Mutations in a minibinder designed against a Streptomyces SH3 domain-containing protein

The target was an SH3 domain-containing protein from Streptomyces.

Target sequence: MTDPSCTQGSWVVGTKAVTIRSKASATSTAGGVLYRDHKFTVHKTSGKWRYITDRTTGVKGWVSAKYVYRTAGMCLD

Starting minibinder sequence: LSKKEIKRKLRLIRKAKKIINKLLKDPNPKESELKEVIRKFFKIVGDNYPREAVLYNFYMSSSAKEFLSFVLFELESIEEAYIEELKALN

All structures and binding outcomes described here were computed rather than measured.

The first step, p.Phe73Asp, left the design essentially unchanged by the score. In helix 4 of the binder, Phe73 had rested against target Lys66 and Tyr67, whereas Asp73 hydrogen-bonded to Lys66 through its backbone. Binder Glu74 also came to lie against target Tyr67, and binder Ser77 bonded to target Lys66. These gains may have offset the loss of the ring. The starting design remained the running best.

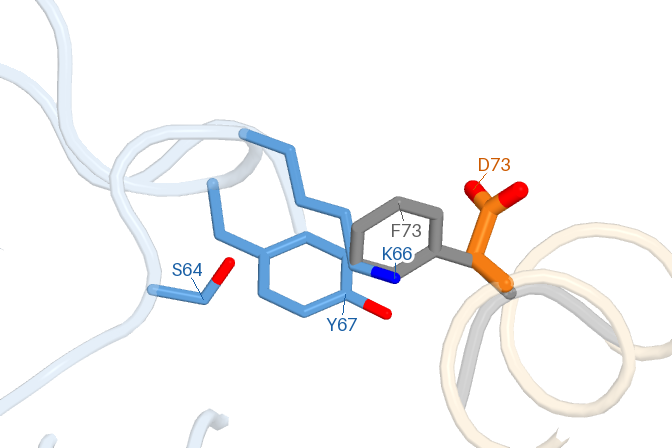
Binder p.Phe73Asp near target Ser64, Lys66 and Tyr67, with the old side chain gray, the new one orange and target residues blue. In every panel, a dashed line is a polar contact in that particular model; some don't hold up in repeat predictions, and the text doesn't count them.

The second step, p.Phe42Leu, was predicted to stabilize the complex and gave a new running best. Neither side chain at this helix 2 position kept steady contact with the target, so the effect was presumably indirect. Binder Asn48, in a loop, gave up a hydrogen bond to the backbone of target Thr27 and formed a backbone-to-backbone bond with target Ala30. Altered packing within the binder may have repositioned the loop.

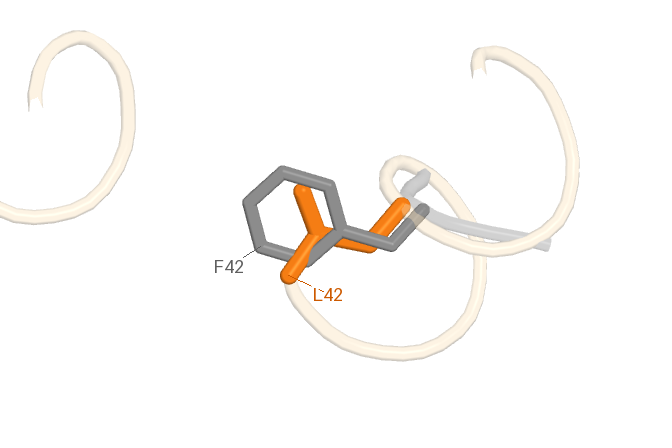
Binder p.Phe42Leu, with no target residue close enough to be drawn.

In the third step, p.Ala81Leu was computed to be strongly unfavorable and was discarded. Ala81 in helix 4 had sat against target Thr27, but the variant could not be placed reliably on the target. A branched, hydrophobic side chain probably fitted poorly beside this largely polar target loop.

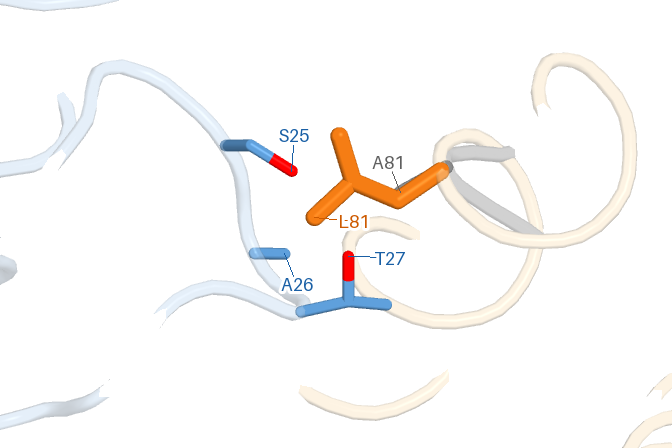
Binder p.Ala81Leu laid onto the earlier design's pose, near target Ser25, Ala26 and Thr27.

The fourth step combined p.Glu52Arg, p.Met60Ser and p.Tyr82Phe, and was far inferior by the score. Binder Glu52 and Met60 in helix 3 had contacted target Val33 and Lys16, respectively, and binder Tyr82 in helix 4 had contacted target Thr27. No dependable binding arrangement emerged. The charge reversal, the shortened side chain and the missing hydroxyl could each have contributed, and none was retained.

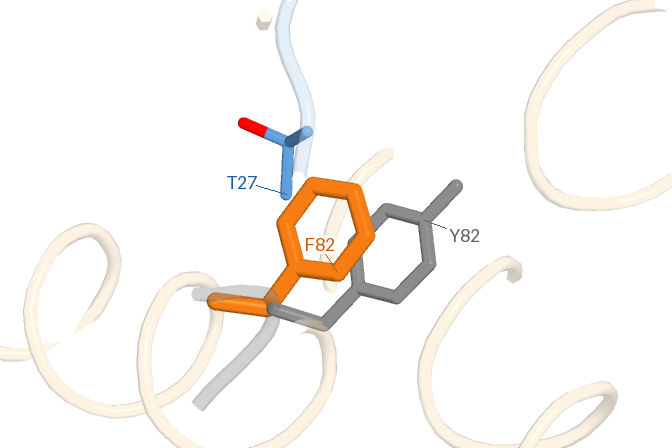
Binder p.Tyr82Phe near target Thr27.

In the fifth step, p.Glu74Lys was predicted to destabilize the complex greatly, leaving the running best in place. Glu74 in helix 4 had only grazed target Thr19, Arg21 and Tyr67, yet the binder's position became uncertain without it. Such faint contacts explained little, although a positive charge near target Arg21 could have been repulsive.

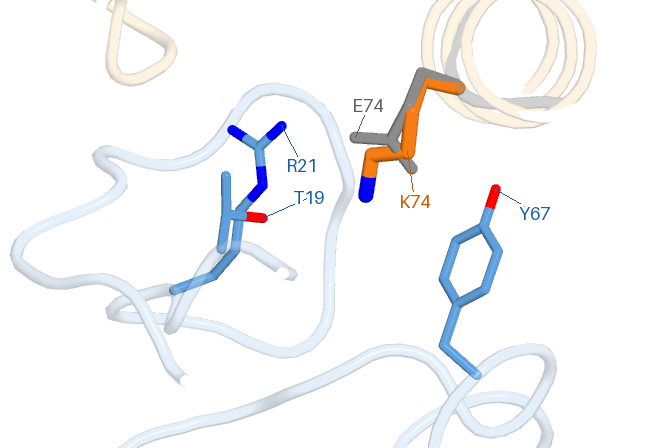
Binder p.Glu74Lys laid onto the earlier design's pose, near target Thr19, Arg21 and Tyr67.

Together, p.Leu42Phe, p.Leu72Lys and p.Phe73His were computed to be highly unfavorable in the sixth step, and were dropped. Binder positions 42 and 72 had no lasting target contact before or after. His73 still touched target Lys66 but, unlike Phe73, not Tyr67. Binder Asn48 traded target Ala30 for its original partners, Arg21 and Thr27, and binder Ile78 left target Ala26. The loop's return was consistent with restoring Phe42, but the penalty could not be assigned to one mutation.

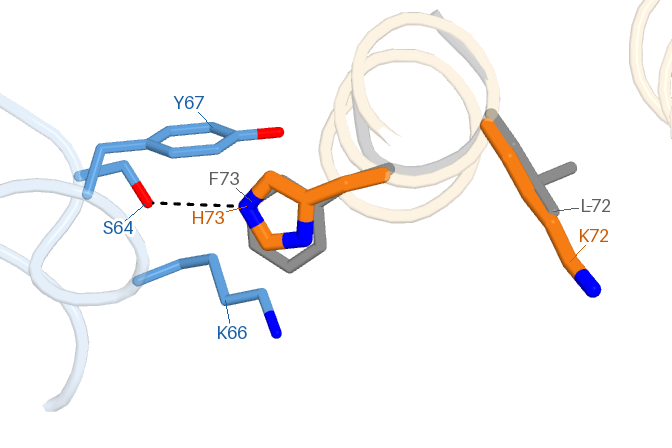
Binder p.Phe73His and p.Leu72Lys near target Ser64, Lys66 and Tyr67.

The seventh step, p.Phe70Gln, produced a design much inferior by the score, which was set aside. The ring of Phe70 in helix 4 had lain against target Thr15 and Tyr67, while the variant had no reliable placement. A flexible, polar amide probably could not replace that broad hydrophobic surface.

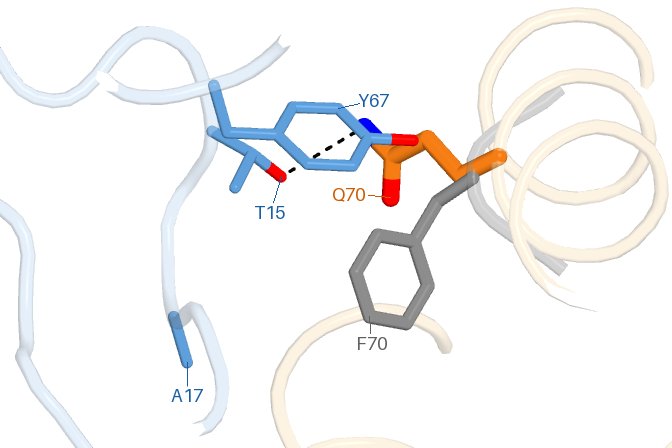
Binder p.Phe70Gln near target Thr15, Ala17 and Tyr67.

In the eighth step, p.Ala53Ile was predicted to be severely destabilizing and was not kept. Ala53 in helix 3 had met Val33 on a target strand, and the variant yielded no trustworthy model of the complex. Although isoleucine preserved the hydrophobic character, it may have been too long for the available space.

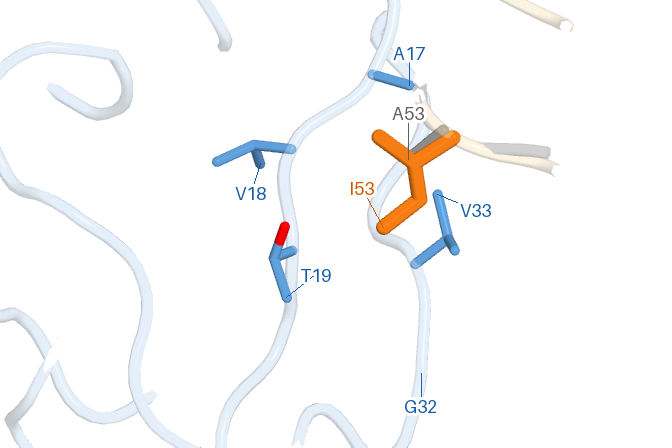
Binder p.Ala53Ile near target Ala17, Thr19 and Val33.

The ninth step introduced p.Ile78Trp, which was computed to be very unfavorable and was likewise abandoned. Ile78 in helix 4 had nestled against target Ala26. With tryptophan, the binder's placement was unresolved, suggesting that the large, rigid indole crowded this target loop.

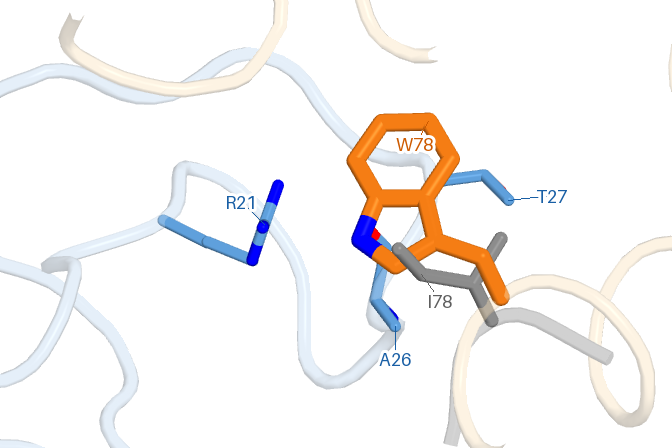
Binder p.Ile78Trp near target Arg21, Ala26 and Thr27.

The tenth step brought together p.Asn48Arg, p.Glu80Asn and p.Ala81His, with a large predicted destabilization. Previously, binder Asn48 had bonded to the backbone of target Ala30, binder Glu80 had formed a salt bridge with target Lys48, and binder Ala81 had touched target Thr27. No convincing arrangement remained. Added bulk and a more positive charge were plausible causes, though their effects were inseparable. The running best stood.

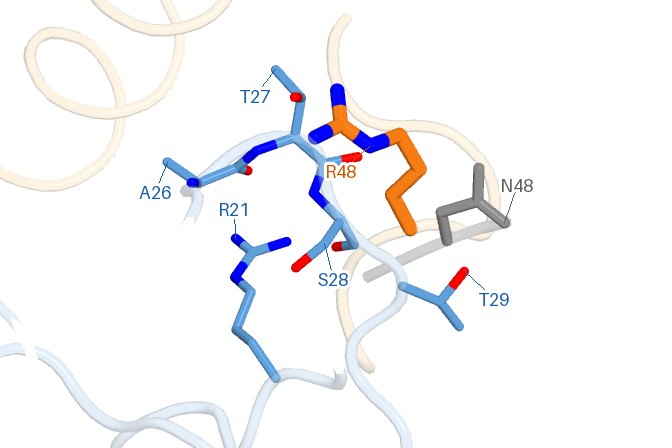
Binder p.Asn48Arg laid onto the earlier design's pose, near target Arg21, Thr27 and Thr29.

In the eleventh step, p.Tyr82Gln proved far inferior by the score and was not carried forward. Gln82 still touched target Thr27, as the tyrosine had, but binder Asn48 switched its backbone hydrogen bond from target Ala30 to Arg21. The aromatic ring may have supported this region in a way glutamine could not, although the contacts did not fully explain so large a penalty.

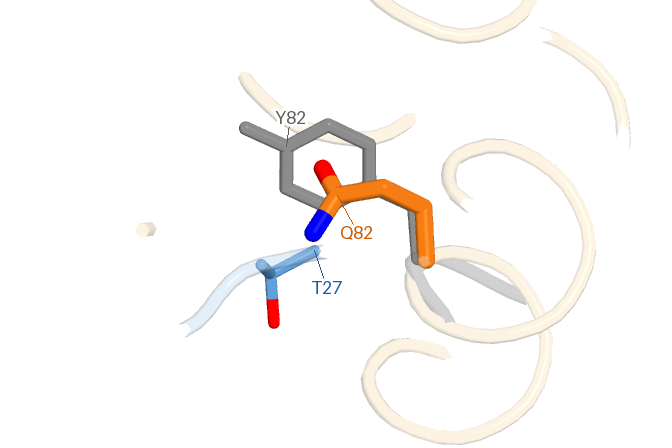
Binder p.Tyr82Gln near target Thr27.

The twelfth step, p.Ala81Asp, was computed to be favorable and joined Leu42 in the running best. Where alanine had simply touched target Thr27, binder Asp81 hydrogen-bonded to the backbone of target Ala26. Given the earlier result with leucine, the benefit probably came from a short side chain able to accept a hydrogen bond rather than from added size.

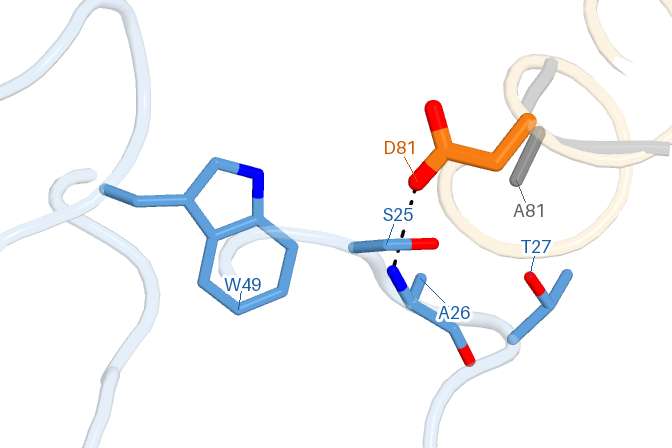
Binder p.Ala81Asp near target Ser25, Ala26, Thr27 and Trp49.

In the thirteenth step, p.Ala53Val, p.Asn57His and p.Phe73Asp were jointly predicted to stabilize the complex, and all entered the running best. Binder Val53 kept the contact with target Val33, apparently fitting where the longer isoleucine had not. In helix 3, His57 preserved the asparagine's hydrogen bond to the backbone of target Ala17, but lay against target Thr15 and Lys16 instead of bonding to Thr15. Asp73 again replaced the ring's contacts with a backbone bond to target Lys66. Binder Tyr56 also reached target Ala17, and binder Glu74 both rested against and hydrogen-bonded to target Tyr67. No single mutation could be credited, and p.Phe73Asp alone had been neutral in the starting design.

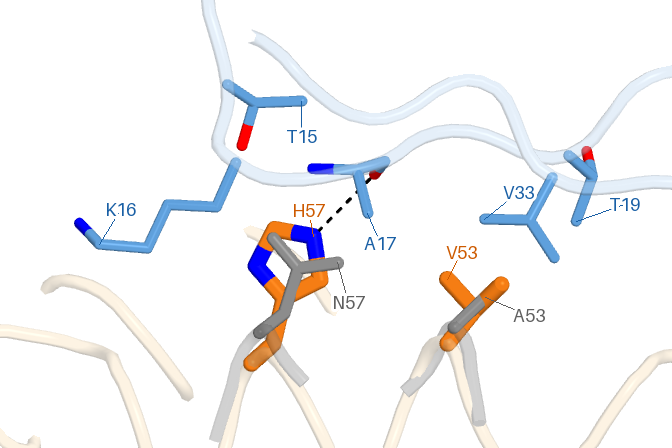
Binder p.Asn57His and p.Ala53Val near target Thr15, Lys16, Ala17 and Val33.

The fourteenth step, p.Asn48His, was inferior by the score and was discarded. Like the asparagine, binder His48 touched target Thr29 and shared a backbone hydrogen bond with target Ala30. The unchanged contacts did not account for the decline.

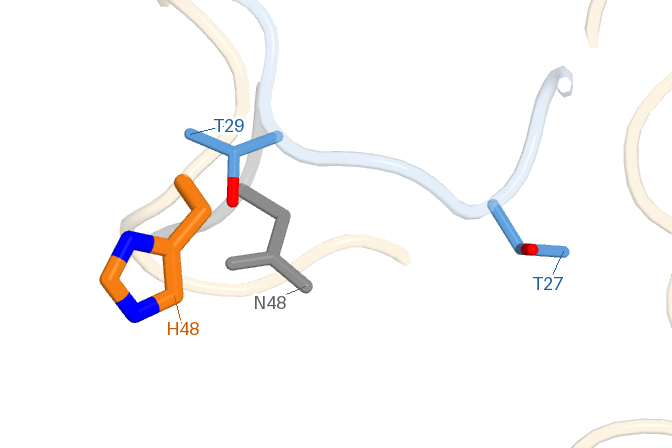
Binder p.Asn48His near target Thr27 and Thr29.

In the fifteenth step, p.Tyr49Leu was predicted to destabilize the complex sharply and was not adopted. Tyr49 in the binder's loop had covered target Thr19 and Arg21, and the variant could not be positioned with any certainty. A flat aromatic ring can lie along an arginine side chain, an interaction that leucine probably reproduced poorly.

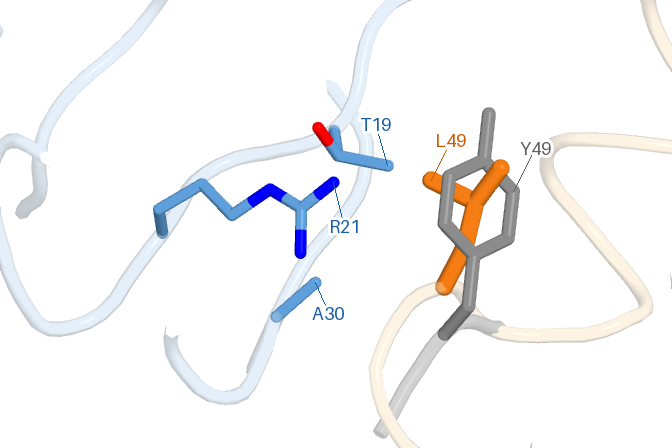
Binder p.Tyr49Leu laid onto the earlier design's pose, near target Thr19, Arg21 and Ala30.

The sixteenth step, p.Glu52Asp, was computed to be unfavorable, so the running best was unchanged. Binder Glu52 had lain against target Val33, whereas Asp52 only brushed target Tyr35. Binder Tyr49 lost contact with target Arg21, which instead bonded to the backbone of binder Asn48. Because the charge was conserved, the shorter reach of aspartate was the likelier cause.

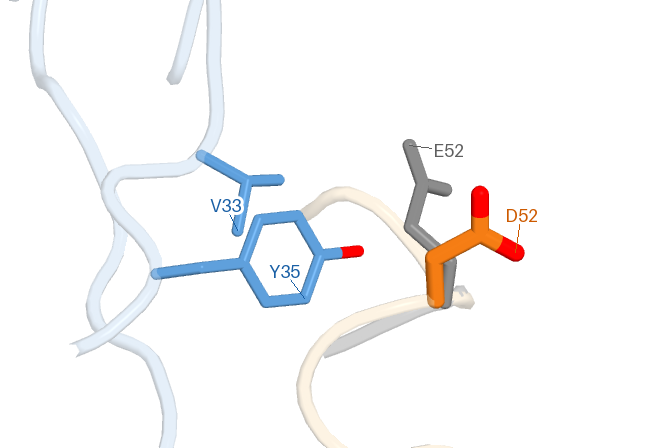
Binder p.Glu52Asp near target Val33 and Tyr35.

The best design overall came from the thirteenth step and carried p.Phe42Leu, p.Ala53Val, p.Asn57His, p.Phe73Asp and p.Ala81Asp. It was far superior to the starting design by the score, and its interface was predicted with confidence.

Final minibinder sequence: LSKKEIKRKLRLIRKAKKIINKLLKDPNPKESELKEVIRKFLKIVGDNYPREVVLYHFYMSSSAKEFLSFVLDELESIEEDYIEELKALN

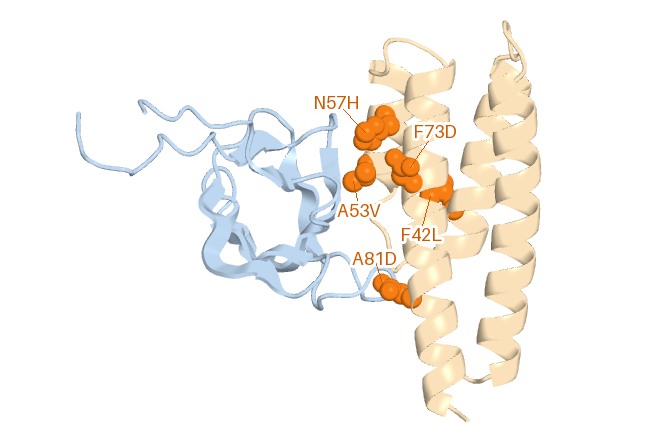
The whole final complex, with the target pale blue, the binder pale orange and side chains differing from the start as orange spheres.

Overall, the predictions favored aromatic side chains at binder positions 49, against target Thr19 and Arg21; 70, against target Thr15 and Tyr67; and 82, against target Thr27. Around target Val33, they favored the reach of binder Glu52 and a small hydrophobic residue at position 53, alongside Pro50. Binder Tyr56, His57 and Met60 covered target Lys16 and its neighbors, although their individual contributions were not isolated. Beside target Ala26, the preferred binder residues were the moderately sized Ile78 and the hydrogen-bonding Asp81. Asparagine was preferred at binder position 48, as was leucine at position 42, away from the interface.

Acidic residues in helix 4 appeared to suit this target. In the final model, binder Glu66 and Glu80 formed salt bridges with target Lys16 and Lys48, respectively, while binder Glu74 and Glu85 hydrogen-bonded to target Tyr67 and Thr27. The predictions argued against lysine at binder position 74, isoleucine at 53, tryptophan at 78 and leucine at 81, and against shortening Glu52 or removing the rings at positions 49, 70 and 82.